The target is a bacterial protein containing a DUF1844 domain, and the sequence used here may be only part of the full protein. Its binding site spans two helices and the loops beside them, mixing hydrophobic patches with polar and charged side chains.

Target sequence: MKKDSRPFDSAQGRPEAGDPRPKEPKLPPVDFTTFILSLASSVQVHLGLIANPATGKPEKNLELAKQTIDLLGLMEEKTKGNLTSDEGQILQHILHDLRIQFVEAKQ

Starting design, an 85-residue helical minibinder: DASKRRFSIVYLYALIVQYIENELKRAKDKDSPKHKNGIRLAKIMKKKIEDFIKDNEKNDSKEAKVEVKQAKKLLKKVKKLLKDN

Predicted structure:
Amino acid sequence: MKKDSRPFDSAQGRPEAGDPRPKEPKLPPVDFTTFILSLASSVQVHLGLIANPATGKPEKNLELAKQTIDLLGLMEEKTKGNLTSDEGQILQHILHDLRIQFVEAKQ
Amino acid sequence: DASKRRFSIVYLYALIVQYIENELKRAKDKDSPKHKNGIRLAKIMKKKIEDFIKDNEKNDSKEAKVEVKQAKKLLKKVKKLLKDN
């Protein structure tokens, strides 16, 4: 009868390793563009344009869409003068497009 | 399935690629700012996905293998987006 206090007990005949526990995938460095794109994607989820990842279904929440767009606007204001040219252009284009999409979703 | 509930960077990348795909679909023509920005973002994401695969393809853990497999599928989708647009 096996002990159930240790998950590695049944490693006999398994790959030999100096580290028997699985390691997490190596994560990329943080960057501003990925962060902004994660928020933009969240807006499209809340607009019903991308399926909600928790439910797999499109679900509108226009209040959250507006809140997230306003957060992106706050980020643009707070980072003014401190972004690379590429970061600034990307954020500006994203905000422009999301604001239009919000207006369209209300119609 | 535990993989459906685990937060992962590849899952985040998949959401971002979906955003880019929608932006490209909504663009009126290839000269529009929306289309140019969509292509720019798709190239950025292609590089990030390629780097994730390179950084993790030799990691033998079950978690890393699942993530790399998902990243390879996502890379194919991004390459198709770039080819078609």
């Amino acid at each position: 009868m096996k002990k159930d206090s240790r998950p590695f007990d049944s490693a006999q005949g398994r790959p030999e390793a100096g580290d028997p526990r699985p390691k997490e995938p190596k994560l990329p460095p943080v960057d501003f563009t990925t962060f902004i794109l994660s928020l933009a994607s969240s807006v499209q989820v809340h607009l019903g344009l991308i399926a909600n990842p928790a439910t797999g279904k499109p679900e509108k929440n226009l209040e959250l869409a507006k809140q997230t767009i306003d957060l992106l606007g706050l980020m643009e204001e707070k980072t003014k003068g401190n972004l690379t040219s590429d970061e600034g252009q990307i954020l500006q284009h994203i905000l422009h497009d999301l604001r239009i999409q919000f207006v369209e979703a209300k119609q | 399935d535990a993989s459906k509930r685990r937060f992962s960077i590849v899952y985040l990348y998949a959401l971002i690629v979906q955003y880019i795909e929608n932006e490209l679909k909504r663009a009126k023509d290839k000269d529009s700012p929306k289309h140019k920005n969509g292509i720019r973002l798709a190239k950025i994401m292609k590089k990030k996905i390629e780097d994730f695969i390179k950084d993790n393809e030799k990691n033998d853990s079950k978690e890393a293998k699942v993530e790399v497999k998902q990243a390879k599928k996502l890379l194919k989708k991004v390459k198709k987006l770039l080819k078609d647009n």

All structures and binding effects here were computed, not measured, and could be mistaken. Each design was made from the best design so far and compared with it. Mutated residues always belong to the binder, and the residues they contact belong to the target.

The first design combined R6->A in helix 1 with A14->K in helix 2. Neither original residue had a steady target contact. The predicted change in binding was negligible. The replacements made no steady contact either, which probably explains the indifference, and they were not kept.

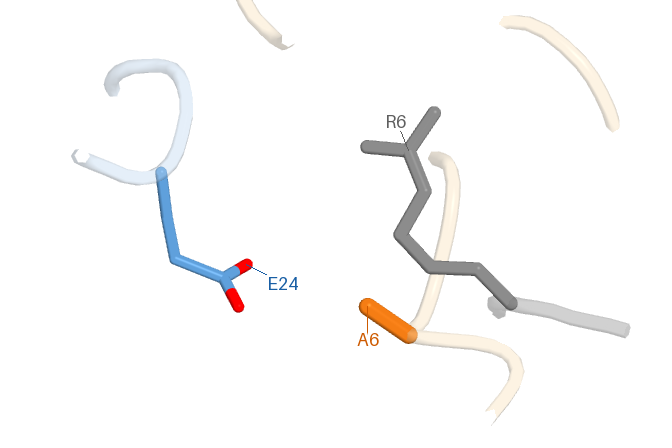
R6->A near target E24, with the old side chain in gray, the new one in orange and target residues in blue. Throughout, dashed lines are the polar contacts of just the one model drawn; the text counts only contacts that most of the models share.

I16->S changed a helix 2 isoleucine that rested against L37 and S38. Following this mutation, the modelled complex was less stable. Serine still touched L37 and hydrogen-bonded to the backbone of T34, but binder I9 lost target L27 and binder L12 lost target S38. The new bond apparently could not replace the larger hydrophobic side chain, so I16 stayed.

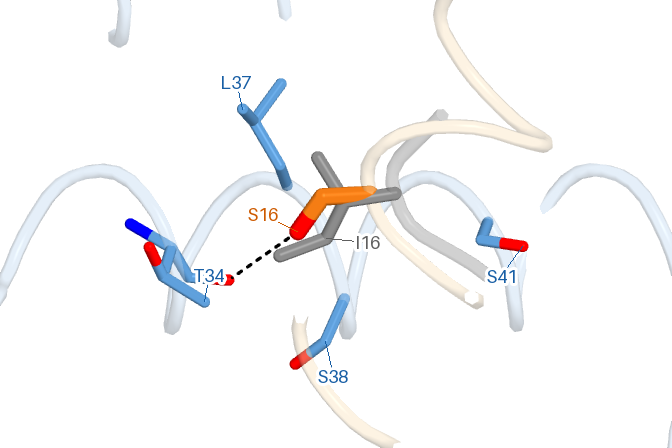
I16->S with target T34, L37, S38 and S41.

I9->P and L41->A came together. I9 lay against L27 and P28, while L41, in helix 3, touched L37 and I90. Predicted binding weakened, and both were dropped. Proline kept the loop contacts, but alanine no longer reached I90. Either the lost packing or proline's tendency to disturb a helix could have been responsible.

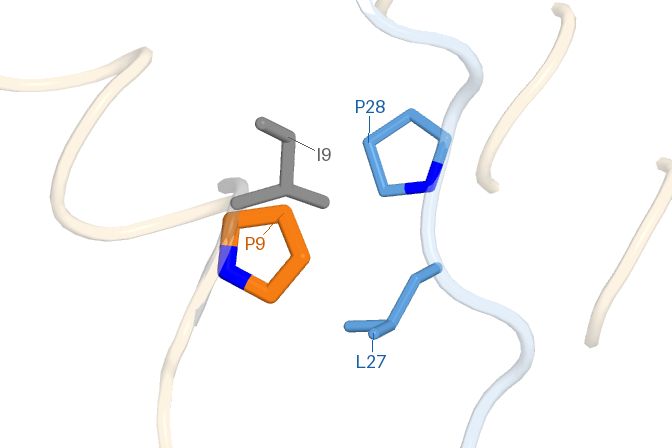
I9->P with target L27 and P28.

Q18->E altered a helix 2 residue touching I50, and Q70->A altered a helix 4 residue with no steady contact. Per the model, the pair probably boosted affinity, and this became the best design so far. E18 still touched I50, A70 stayed off the target, and binder D55 picked up target K26. These contacts offer no clear explanation, and neither mutation can be credited alone.

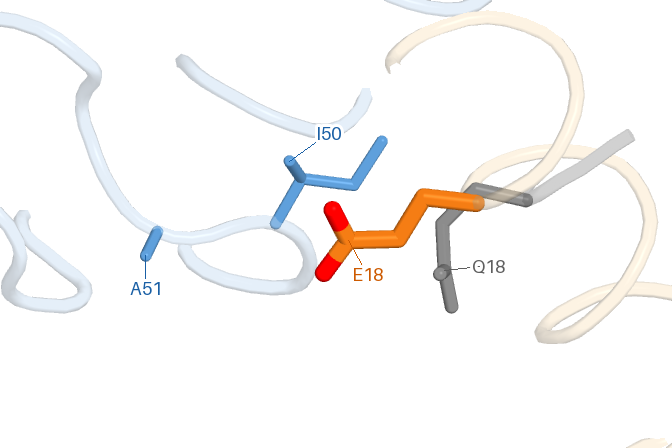
Q18->E with target I50 and A51.

R6->A and L41->A were then paired. In the updated design R6 formed a salt bridge with E24, and L41 still touched L37 and I90. The computed change was a decrease in binding, so neither was kept. The salt bridge and the I90 contact both vanished. L41->A had now appeared in two weakened designs, making it the likelier cause, although it was never tested alone.

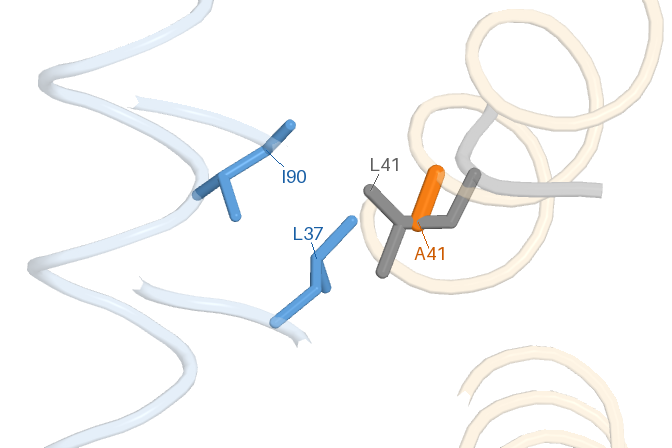
L41->A with target L37 and I90.

E18->Y put an aromatic ring where glutamate had touched I50. The resulting complex was predicted to be less stable, and E18 remained. Tyrosine reached P53 as well as I50, but binder N22 lost its hydrogen bond to the backbone of target L49. The ring may have disturbed its neighbor, or the negative charge may have mattered.

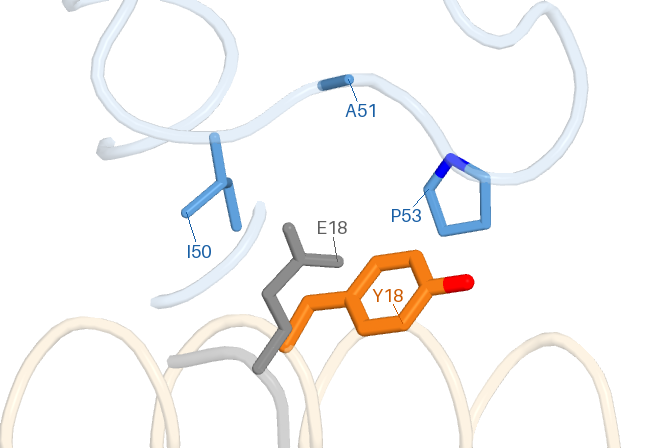
E18->Y with target I50, A51 and P53.

Y19->A trimmed a helix 2 tyrosine that lay across L37, A40, S41 and Q44. Predicted binding was far weaker than for the best design so far. The binder could no longer be placed on the target with confidence, so there were no reliable new contacts to inspect. The tyrosine, which was retained, probably anchored the interface by covering a surface that a methyl group could not.

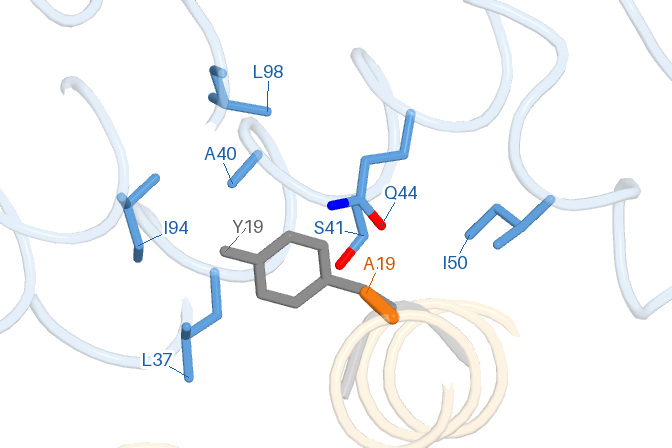
Y19->A with target L37, A40, S41, Q44 and I94.

I44->L changed a helix 3 residue that only grazed I90, and E63->K changed a helix 4 residue touching P25. Per the model, affinity probably did not shift, and the pair was set aside. L44 met T33, while K63 kept P25 and formed a salt bridge with E24. Exposed salt bridges often contribute little because water competes for both charges, which may have applied here.

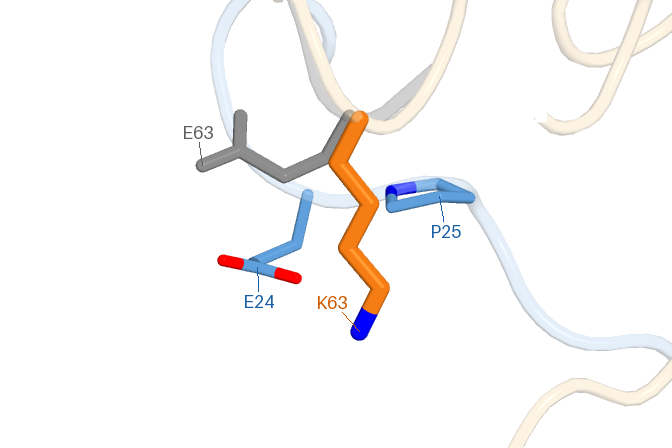
E63->K with target E24 and P25.

E63->S shortened the same glutamate beside P25. No appreciable change in binding was predicted. Serine hydrogen-bonded to E24 and the backbone of K23, while binder D55 lost target K26. Position 63 seemed to tolerate quite different polar side chains, and the glutamate stayed.

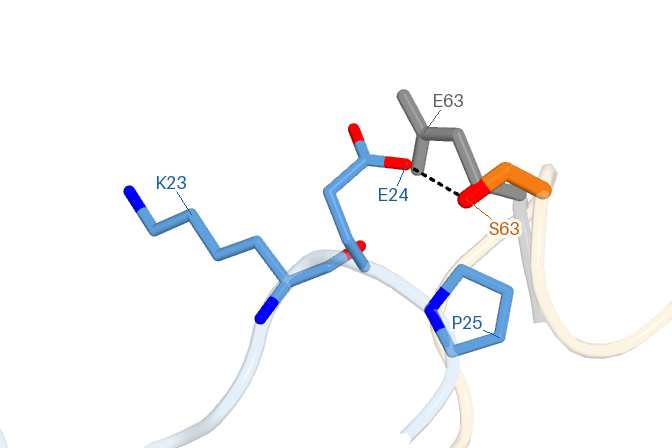
E63->S with target K23, E24 and P25.

I16->L was combined with N22->R. I16 touched L37 and S38, and N22, further along helix 2, hydrogen-bonded to Q44 and the backbone of L49. Following these mutations, the modelled complex was much less stable, and both were discarded. Leucine kept the old contacts and added T34, whereas arginine lay against L49 and I50 with neither hydrogen bond. Losing the short amide is the more obvious explanation, though leucine's different branching may have contributed.

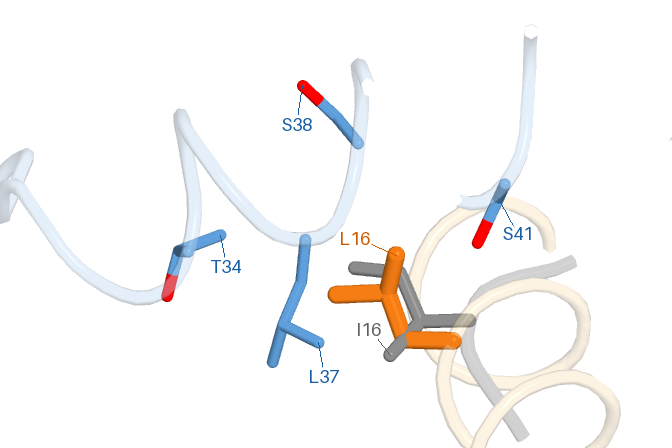
I16->L with target T34, L37, S38 and S41.

E23->K and K48->I each altered a charge. E23, in helix 2, hydrogen-bonded to Q44 and Q101 but sat close to the like-charged D97. K48, in helix 3, formed a salt bridge with D31. Predicted binding weakened sharply, and neither was kept. The new lysine paired with D97 but lacked the glutamate's hydrogen bonds, and I48 merely brushed T34. The lost D31 bridge was a plausible cause, but so was a poor fit of lysine at position 23.

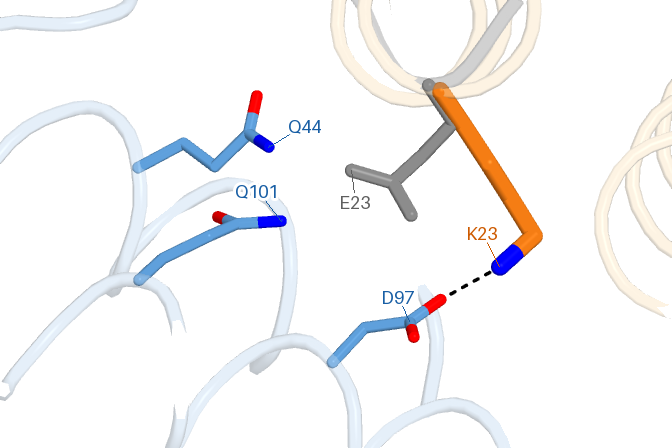
E23->K with target Q44, D97 and Q101.

Y19->S replaced the tyrosine covering L37, A40, S41 and Q44, while A64->F enlarged a helix 4 residue that had touched P25 in the starting design. Per the model, the pair probably lowered affinity greatly, and it was dropped. No trustworthy bound arrangement emerged. Given the earlier alanine result, losing the tyrosine could account for this, leaving the phenylalanine's effect unknown.

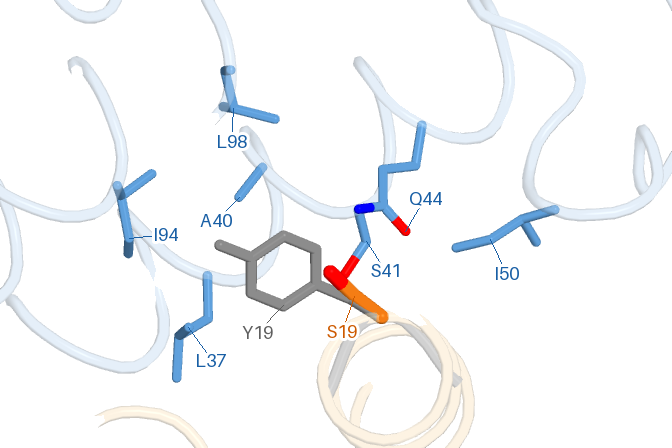
Y19->S, overlaid on the earlier design's pose, with target L37, A40, S41, Q44 and I94.

D60->M changed a loop residue with no steady target contact. Computed binding was essentially unchanged. Methionine found no steady partner either, so its hydrophobic surface presumably had nothing to contribute, and D60 stayed.

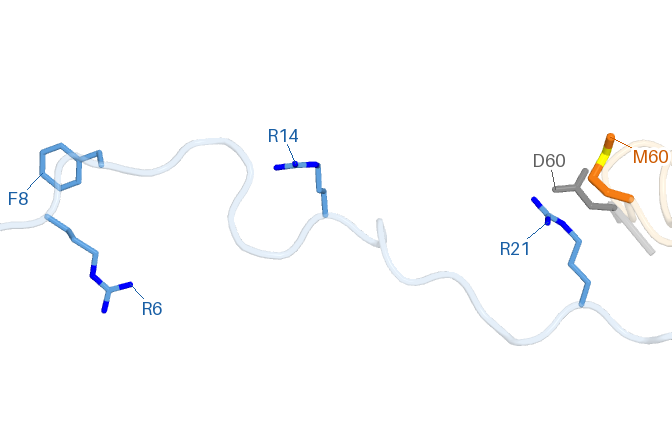
D60->M with target R6, F8, R14 and R21.

E18->Q restored the original glutamine beside I50, and K34->M replaced a helix 3 lysine salt-bridged to D97. Afterwards the complex was predicted to be less stable, and the pair was not adopted. Q18 still touched I50, M34 scarcely reached D97, and binder N22 lost its bond to the target L49 backbone. Either mutation could have been responsible, although the result fitted a preference for glutamate at position 18.

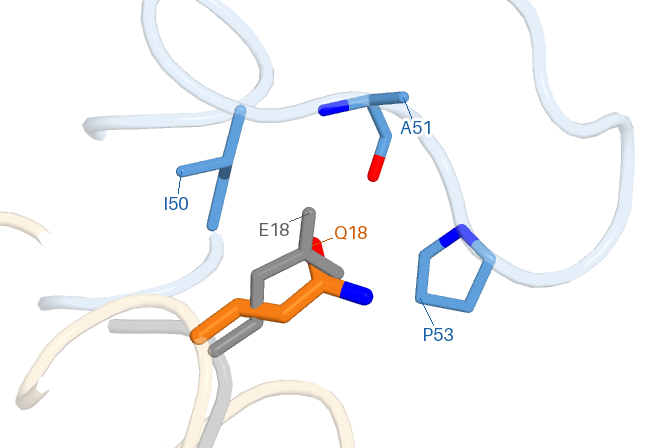
E18->Q with target I50, A51 and P53.

K34->M was next paired with N37->V, changing the lysine bridged to D97 and a helix 3 asparagine touching H93. Predicted binding improved, making this the best design so far. Both new side chains lay against H93, and M34 also touched D97. Binder R26 now formed a salt bridge with target D97, and binder Y19 reached target I94. Hydrophobic cover for the histidine may have helped while arginine took over the charge pairing. The two mutations cannot be separated, but losing the lysine was evidently tolerable in this setting.

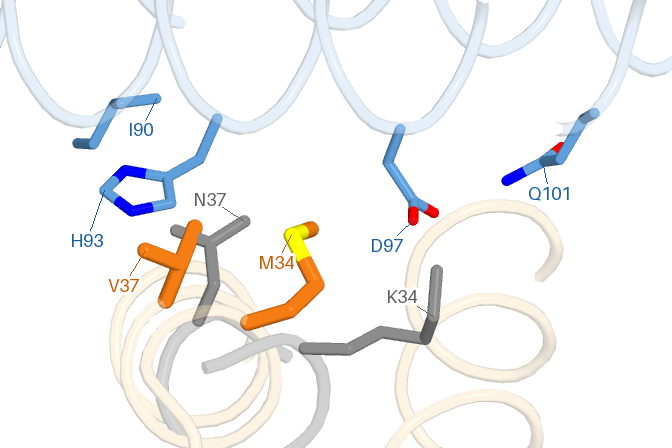
K34->M and N37->V with target I90, H93, D97 and Q101.

I16->K and Y19->I changed the isoleucine on L37 and S38 and the tyrosine spanning L37, A40, S41, Q44 and now I94. Per the model, affinity probably fell a long way, so both were discarded. K16 kept the old contacts, added T34 and hydrogen-bonded to S38. I19 gained I50 but lost L37 and I94. Isoleucine probably could not match the ring's reach, and a charge beside L37 may have added to the cost.

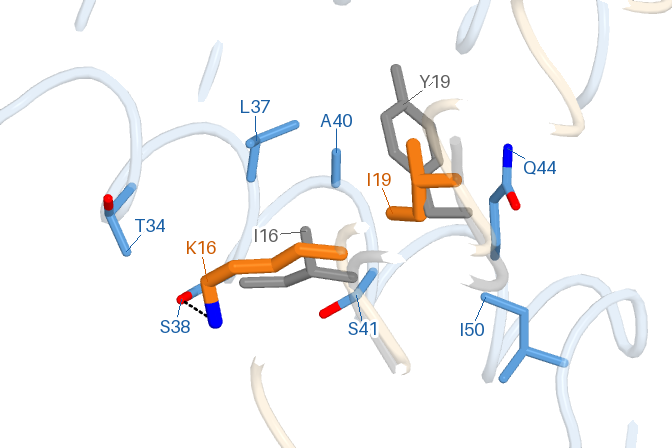
Y19->I and I16->K with target T34, L37, S38, A40, S41, Q44 and I50.

L15->M changed a helix 2 residue resting on P53, and E63->R changed the glutamate that now only skimmed K23 and P25. The predicted effect on binding was negligible, and neither was kept. Methionine preserved the P53 contact and arginine bridged to E24. As with lysine at this position, the extra charge pair brought no evident benefit.

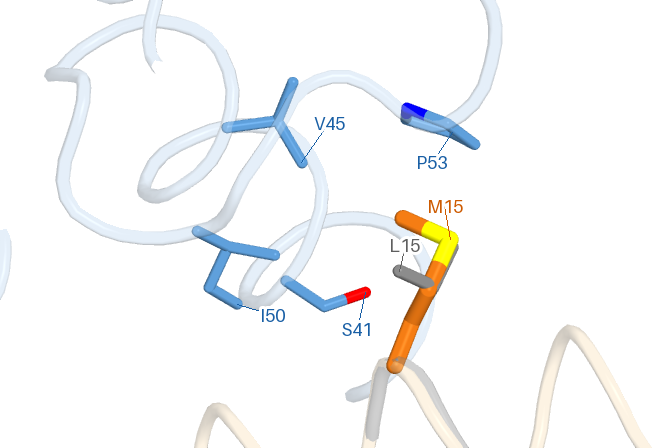
L15->M with target S41, V45, I50 and P53.

E23->A removed the glutamate that hydrogen-bonded to Q44 and Q101 near D97. Following this mutation, the modelled complex was more stable, and it became the best design so far. Alanine made no steady target contact. Relief of repulsion from D97 probably outweighed the lost hydrogen bonds. Lysine had also removed that repulsion, so the earlier decline presumably came from K48->I or from lysine's own bulk and charge.

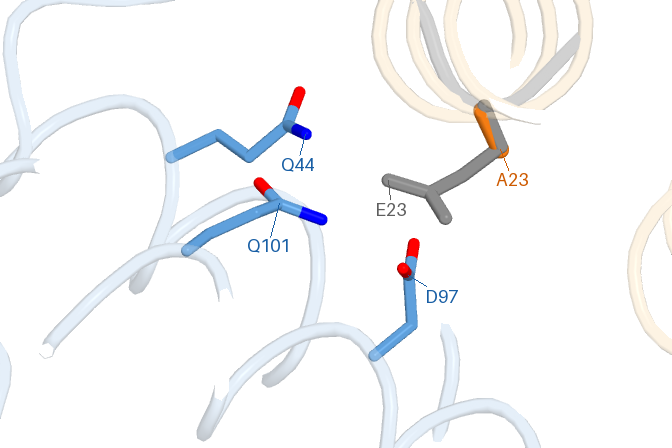
E23->A with target Q44, D97 and Q101.

That design was the best overall, carrying Q18->E, E23->A, K34->M, N37->V and Q70->A. It was predicted to bind far better than the starting design, with a confidently modelled interface.

Final design: DASKRRFSIVYLYALIVEYIENALKRAKDKDSPMHKVGIRLAKIMKKKIEDFIKDNEKNDSKEAKVEVKAAKKLLKKVKKLLKDN

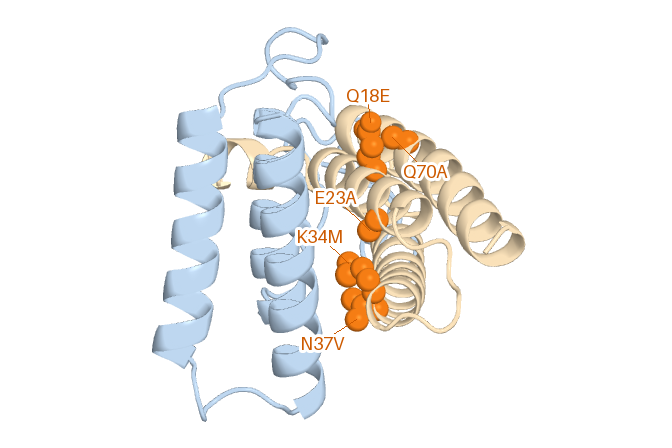
The final complex, with the target in pale blue, the binder in pale orange and side chains that differ from the start as orange spheres.

For this target, the predictions favor an interface built on binder helix 2. The clearest needs are a large aromatic residue, Y19, across target L37, A40, S41, Q44 and I94, and a hydrophobic I16 against target L37 and S38. Binder position 23 did best as a small, neutral residue beside target D97. Position 18 favored glutamate over tyrosine, and perhaps over glutamine, for reasons the contacts left unclear.

Paired mutations give less certain support to binder N22 hydrogen-bonding with target Q44 and L49, hydrophobic M34 and V37 on target H93, L41 reaching target L37 and I90, and positive K48 opposite target D31. Binder positions 14, 60 and 63 appeared tolerant. The predictions argue against shrinking binder residues 16, 19 or 41, placing a negative charge at position 23, and assuming that an added hydrogen bond or exposed salt bridge will strengthen binding.